# Reshaping a minibinder against a Vibrio carboxypeptidase

An exposed β-strand poses a double chemical problem for a binder. Its backbone offers hydrogen bonds only to a well-aligned partner, while the side chains around it mix greasy surfaces with charged groups that prefer water. Here that problem was posed by D-alanyl-D-alanine carboxypeptidase from *Vibrio ishigakensis*, possibly a single domain of it.

Target sequence: MDGGKTGYTENAGFSLVSSAVKGKMRLISVVMGTAGSQIRVNESRQLLNYGFRFFETLQVATKDEVIYEADVWQGNRDSVAVALEQDLFLTVPRTQAASLEQELELEPNLKAPIAKGQTIGKVIWSVDGREVKSSEVKSASDVEAGSLFKRLKDAFLLWLSVVLADIGRLFSGAS

The starting design was a 74-residue minibinder with three strands and two helices.

Starting sequence: MSKSYIVEIEIYEDDDDEEWVILNLTINDDDDEKTYVLQGKYDDLIKPLKNDDDDEDEILLNLAQDFVDSVEEQ

Here is the predicted structure of the unmutated complex.
């Protein structure tokens, strides 16, 4: 482990497990037990109140909240609700809260069957162009395979959409 | 045993050589899991916690505890 150190400091449920350096990034893992708020290494409550006074906490995700309806091919339904997987709160400087951005990245061309809770993509939250967190998103429901006719129709339409996209890129590339 | 707390801390430099700190706090309370993420500049989060005899590991543990305390006070 280059540039990192491994140590163990136990403070009634708090431990420093490891640290590592990767290029411009340092990754530090701290494992805390169930005693959470009872243990202090030193007294810094005044600094906590100062530091967080200039920050704003935003709930950006609620577990099971549906945020999108995604198209599904070859299913007994043509779409599925996309749900968030976790409750997520972001604490950022108040001056940067308005620059919070959310980007949904879904797997392309979702095909049945799809199970409830199946990961079908991810959401990325960024502040001022910097990614702060990403989280998987899941299907809110089951989508069963459709009838044979439906599956054949959808397979043809999907193939056609790919062909038309290729033709479009050809013309765009010529420009 | 009702709650567990896990904090991960990332420190990195951006393209302008500014250091940033990201804390990921996961709290599990029975069947309820919540994730809290704190992002801020190193100068805003770490430097105010430094004392003459503190090393970085102690500062990071105190920051993690302070974040947990901040979340628990809500």
């Amino acid at each position: 482990m280059d540039g990192g150190k491994t140590g163990y400091t136990e403070n009634a449920g708090f431990s420093l497990v490891s640290s590592a350096v990767k290029g411009k990034m340092r990754l530090i893992s701290v494992v805390m037990g169930t005693a959470g708020s009872q243990i202090r290494v030193n007294e810094s409550r005044q600094l906590l109140n100062y530091g967080f006074r200039f920050f704003e906490t935003l709930q950006v995700a609620t577990k099971d909240e549906v945020i999108y309806e995604a198209d599904v091919w070859q299913g007994n339904r043509d779409s599925v609700a996309v749900a968030l997987e976790q409750d997520l709160f972001l604490t950022v400087p108040r001056t940067q809260a308005a620059s919070l951005e959310q980007e949904l990245e879904l797997e392309p061309n979702l095909k049945a069957p799809i199970a409830k809770g199946q990961t079908i993509g991810k959401v990325i939250w960024s502040v001022d162009g910097r990614e702060v967190k990403s989280s998987e998103v899941k299907s809110a429901s089951d989508v069963e395979a459709g009838s044979l006719f439906k599956r054949l129709k959808d397979a043809f339409l999907l193939w056609l959409s790919v062909v038309l996209a290729d033709i479009g890129r050809l013309f765009s590339g010529a420009s | 045993m009702s709650k567990s707390y896990i904090v991960e801390i990332e420190i990195y430099e951006d393209d302008d050589d500014e250091e940033w700190v990201i804390l990921n706090l996961t709290i599990n309370d029975d069947d309820d899991e919540k994730t809290y993420v704190l992002q801020g500049k190193y100068d805003d989060l770490i430097k105010p916690l430094k004392n003459d005899d503190d090393d970085e590991d102690e500062i990071l543990l105190n920051l993690a505890q302070d974040f947990v305390d901040s979340v628990e006070e809500q």

Every structure and outcome here was computed, with effects judged from a predicted interface rather than measured.

## Strand 3 and its surroundings

In trial 1, K34E+E56G rendered the binder less potent in the prediction. Binder Lys34 had formed a salt bridge with target Asp87, and binder Glu56 another with target Arg26. The variant could not be placed reliably, so its contacts were unknown. Glutamate may have been repelled by Asp87, or glycine may have loosened helix 2.

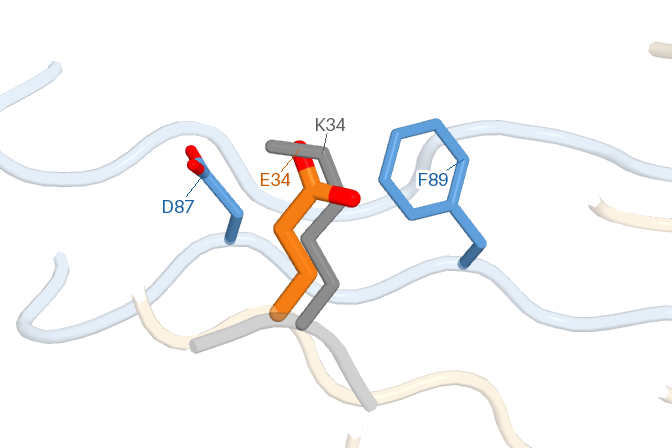
K34E beside target Asp87 and Phe89, with the old side chain gray, the new one orange and target residues blue. Here and below, any dashes link polar atoms that lie close in one sampled model; the text counts only contacts that most of the models share.

Trial 2 brought V37S+P48E, which tended to worsen predicted binding. Binder Val37 had made backbone hydrogen bonds with target Phe89 and Thr91 while resting against Leu90, Val132 and Lys133. Binder Pro48 had only grazed target Leu47. No dependable pose emerged. Small, polar serine plausibly suited valine's greasy niche poorly, although the swaps were not separated.

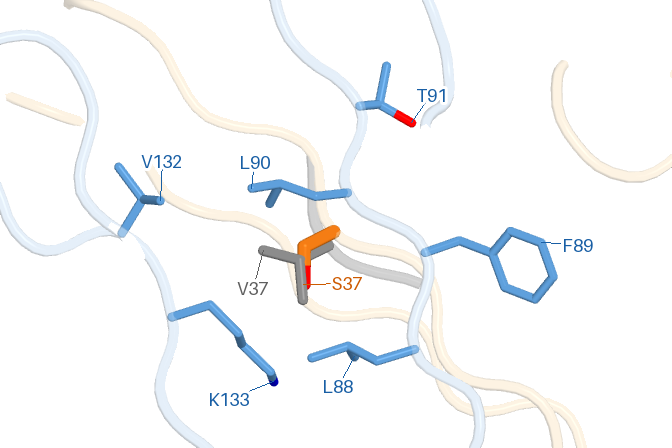
V37S among target Leu90, Val132, Lys133 and their neighbors.

Swapping in Y5S+T35W+L60I in trial 3 left a far weaker predicted binder, with no trustworthy pose. Binder Tyr5 had paired its backbone with target Met32, and binder Leu60 had leaned on target Ile28. Binder Thr35 had hydrogen-bonded to target Gln86 and paired with the backbone of Asp87 and Phe89. Bulky tryptophan might have disrupted that pairing, but any of the swaps could have contributed.

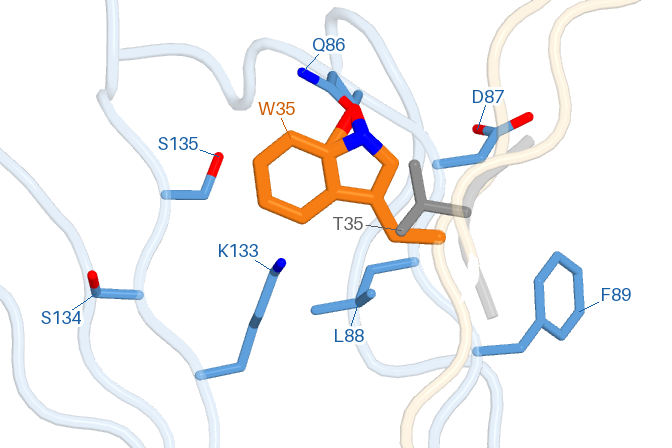
T35W near target Gln86, Asp87, Leu88 and Phe89.

In trial 4, K34Y+Q39Y rendered the binder more potent in the model and became the running best. Binder Tyr34 gave up the salt bridge and just brushed target Asp87, while an unfavorable approach of binder Asp32 to that same acid disappeared. Binder Tyr39 kept glutamine's backbone bond to target Thr91 and its contact with Val132, and also reached Val92, Val127 and Arg130. The broad ring probably filled this largely nonpolar pocket better, though the gain belonged to the pair.

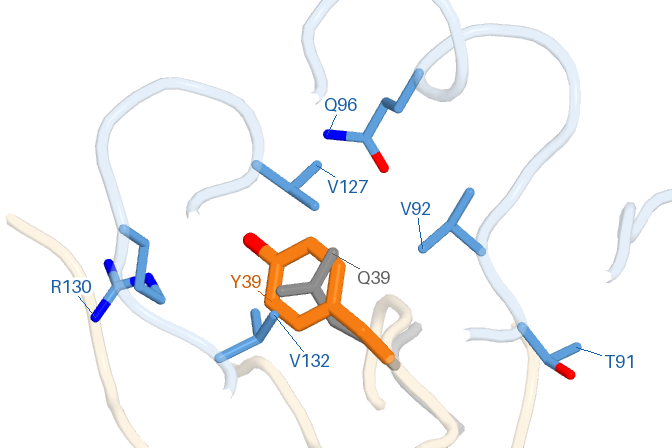
Q39Y among target Thr91, Val92, Val127, Arg130 and Val132.

## Strand 1 and the helices

Trial 5 introduced E10A+D55N+L61I, which worsened predicted binding greatly. Binder Glu10 had skimmed target Arg26 and Leu27, binder Asp55 had no steady partner, and binder Leu61 had nestled against target Phe14 and Val30. The variant's placement was uncertain. Isoleucine branches closer to the backbone than leucine and may have fitted less well, but removing two acids could also have mattered.

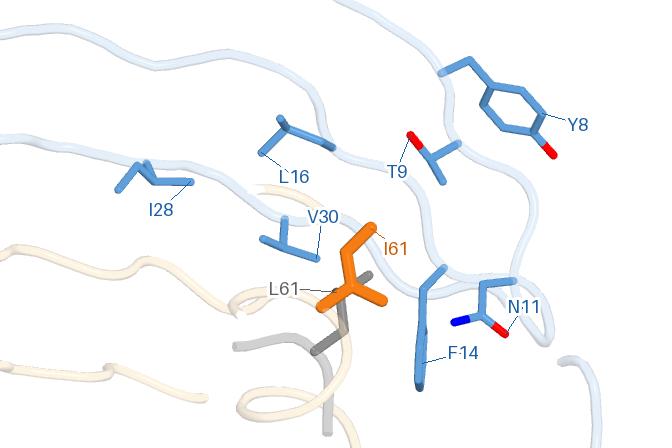
L61I near target Tyr8, Phe14 and Val30.

Swapping in V7A+Y36H+N62K in trial 6 gave a stronger predicted binder, and all three swaps were carried forward. Binder Val7 had pressed against target Val30, whereas alanine lightly touched Ile28, Ser29 and Val30. Binder His36 preserved tyrosine's contact with target Phe89. Binder Asn62 had grazed target Arg40 and Leu48, but lysine found no lasting partner. With contacts mostly thinning, they did not explain the gain.

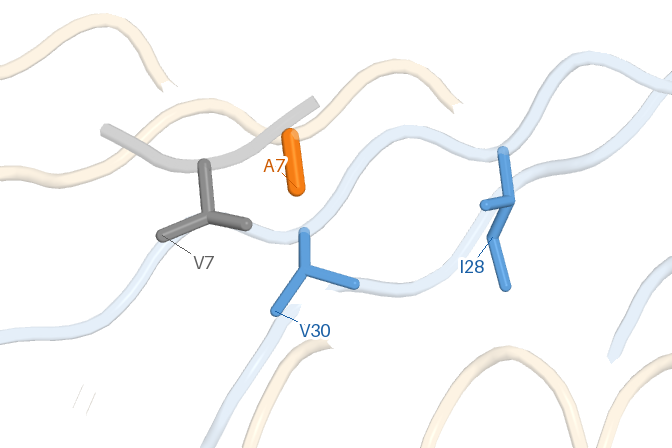
V7A beside target Ile28 and Val30.

In trial 7, L49V rendered the binder neither more nor less potent in the prediction and was not kept. Binder Leu49 had reached target Leu47, and the shorter valine lost that contact, suggesting that it contributed little.

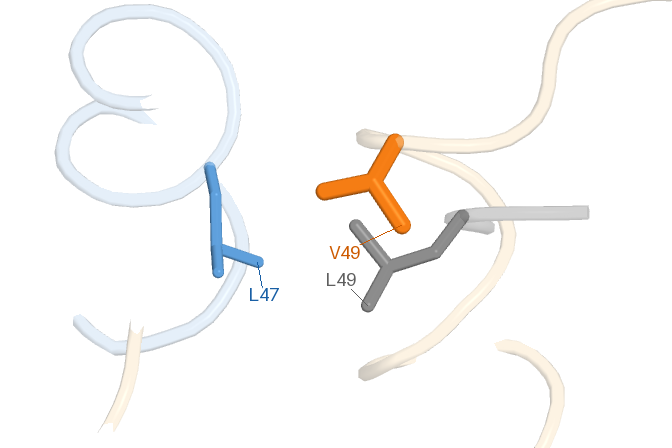
L49V near target Leu47.

Trial 8 tested A7H+Q65Y+D66M, which sharply worsened modelled binding. Binder Ala7 had sat lightly by target Val30, binder Gln65 against target Met32 and Arg40, and binder Asp66 at the fringe of target Leu48 and Phe52. Every replacement was larger, so crowding was plausible, but no reliable pose was available to confirm it.

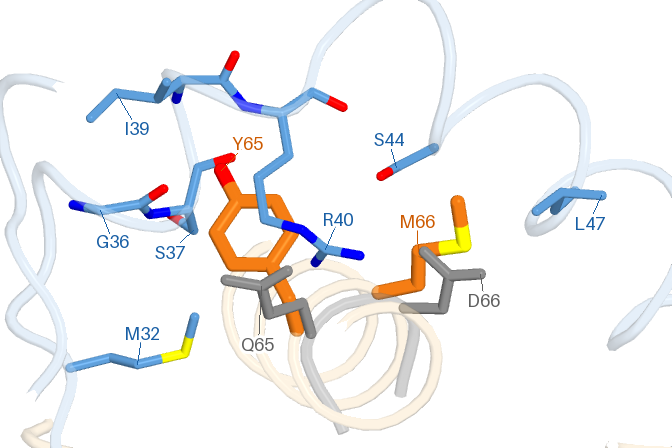
Q65Y and D66M overlaid on the earlier design's pose, near target Met32, Arg40, Ser44 and Leu47.

Swapping in A7L alone in trial 9 left a weaker predicted binder. Binder Leu7 made firmer contact than alanine with target Val30, including a backbone hydrogen bond. Elsewhere, however, binder Gln65 traded target Met32 for Phe14, and binder Phe67 lost target Thr91. The larger side chain may have shifted helix 2, showing how a local gain can carry a distant cost.

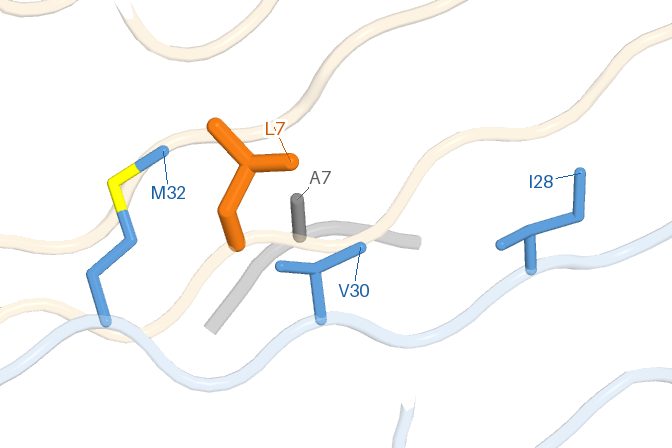
A7L beside target Ile28, Val30 and Met32.

In trial 10, E8N+E73Q rendered the binder far less potent in the model, and its pose became uncertain. Binder Glu8 had merely grazed target Ile28, but binder Glu73 had formed a salt bridge with target Arg45. Losing that charge pair was a reasonable suspect, though asparagine, which generally disfavors strands, could have shared the blame.

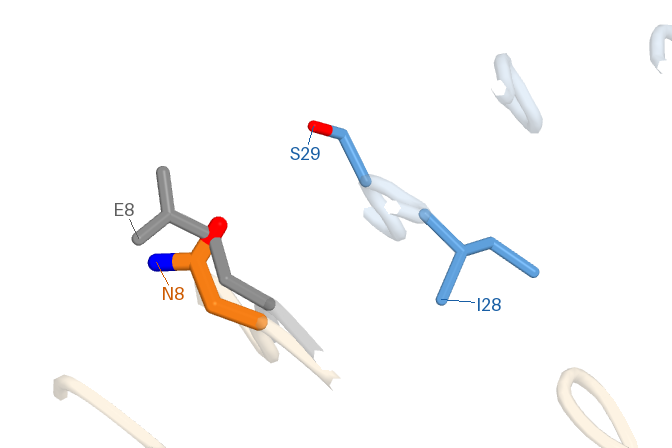
E8N overlaid on the earlier design's pose, beside target Ile28 and Ser29.

## Strand 1 and the pocket by target Val132

Trial 11 combined E8Q+Y39R+L61A, which greatly worsened predicted binding. Binder Gln8, like glutamate, made only glancing contact. Binder Arg39 kept the backbone bond to target Thr91 and added a hydrogen bond to Gln96, but lost tyrosine's contacts with Val92 and Arg130. Binder Leu61 had rested on target Tyr8 and Val30, whereas alanine only brushed Phe14. The new hydrogen bond apparently could not offset the lost nonpolar contact.

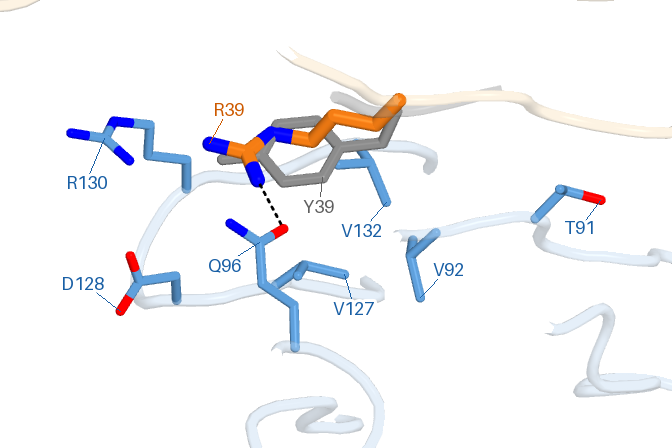
Y39R among target Val92, Gln96, Val127, Arg130 and Val132.

Swapping in I11V in trial 12 left an equally good predicted binder, so the running best stood. Binder Ile11 had skirted target Lys24, Met25 and Arg26, and valine formed a backbone bond with Arg26. Helix 2 also gained contacts, yet none of this brought a clear benefit. These similar, strand-friendly residues seemed interchangeable here.

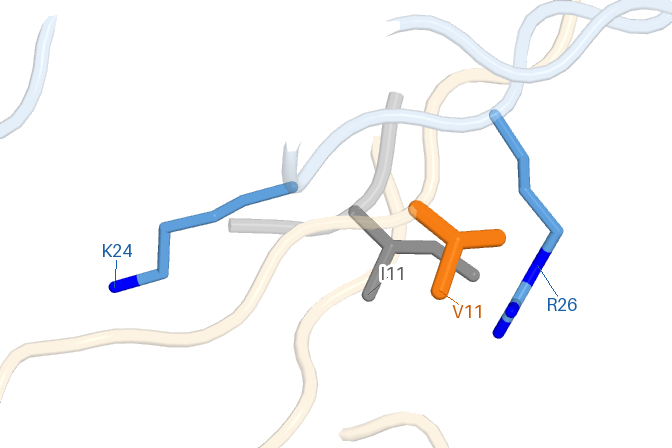
I11V beside target Lys24 and Arg26.

In trial 13, E8T+Y39F rendered the binder far less potent in the prediction, with no credible pose. Binder Glu8 had only light contact with target Ile28, while binder Tyr39 had occupied the pocket lined by target Val92, Val127, Arg130 and Val132. Phenylalanine keeps the ring and drops the hydroxyl. That group may have mattered, although no hydrogen bond from it had been evident.

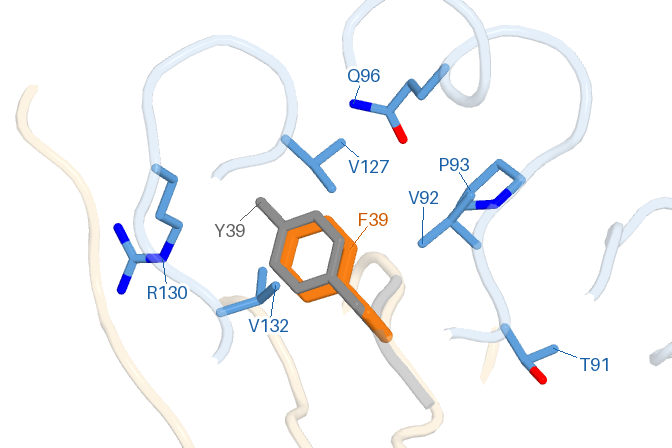
Y39F overlaid on the earlier design's pose, among target Val92, Gln96, Val127, Arg130 and Val132.

## Along helix 2

Trial 14 made the single swap S70F, which improved predicted binding and became the running best. Binder Ser70 had already touched target Leu48 and Phe52, and phenylalanine kept the same partners. Its large ring probably covered this hydrophobic patch more fully than a small polar side chain could.

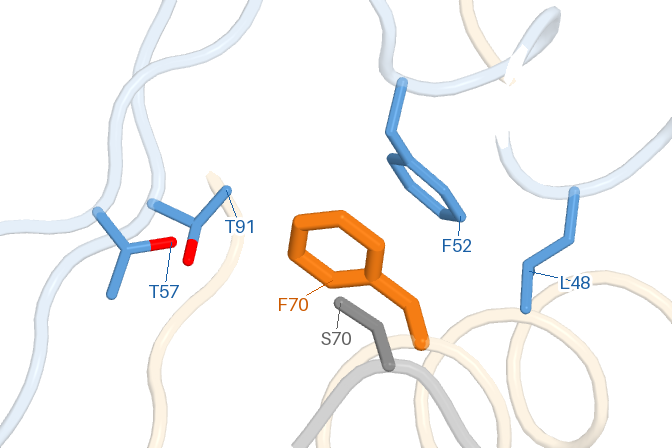
S70F against target Leu48 and Phe52.

Swapping in E8T+E56A+L60R in trial 15 left predicted binding about the same, and the swaps were not kept. Binder Thr8 grazed target Ser29 and Val30 instead of Ile28, binder Ala56 lost glutamate's faint contact with target Arg26, and binder Arg60 lay on target Leu27 where leucine had brushed Ile28. Strand 1 gained backbone bonds without net benefit. Threonine's acceptance here pointed toward Y39F as the problem in trial 13, though the surrounding sequences differed.

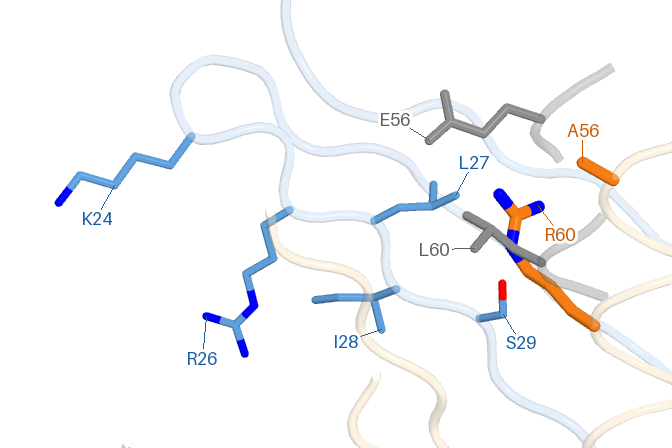
L60R and E56A near target Arg26, Leu27 and Ile28.

## The whole interface

The overall best came from trial 14 and carried V7A+K34Y+Y36H+Q39Y+N62K+S70F. Its predicted binding was far better than the start's, and its interface was modelled with confidence.

Final sequence: MSKSYIAEIEIYEDDDDEEWVILNLTINDDDDEYTHVLYGKYDDLIKPLKNDDDDEDEILLKLAQDFVDFVEEQ

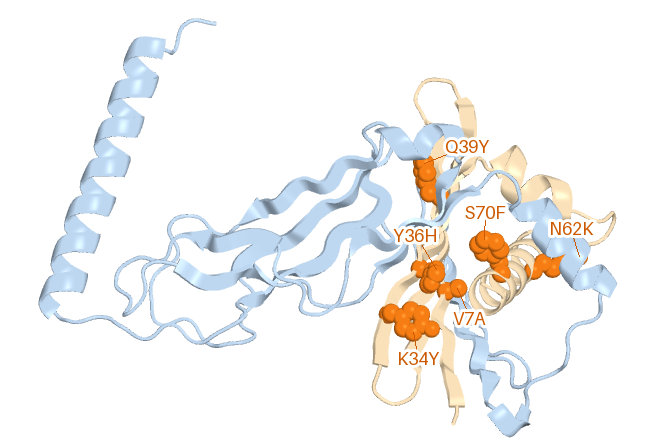
The final complex, with the target pale blue, the binder pale orange and side chains that differ from the start as orange spheres.

The predictions favored a binder whose strand 3 paired, through Thr35, Val37 and Tyr39, with the target backbone from Asp87 to Thr91. They favored a compact hydrogen-bonding residue at binder position 35, a branched hydrophobe at 37 and tyrosine at 39, with rings at 34 and 36 against target Phe89. Around target Leu48, Phe52 and Phe55, the best design placed nonpolar binder residues Leu38, Leu45, Phe67 and Phe70, the last supported by an isolated swap. Binder acids Asp69 and Glu73 met target Arg40 and Arg45.

The predictions argued against enlarging binder Ala7 to leucine. More tentatively, since these swaps came in groups, they disfavored an acid at binder position 34, tryptophan at 35, serine at 37, extra bulk at 65 and 66, and replacing Tyr39, Leu61 or Glu73. Extra backbone bonds along strand 1 did not by themselves improve predicted binding.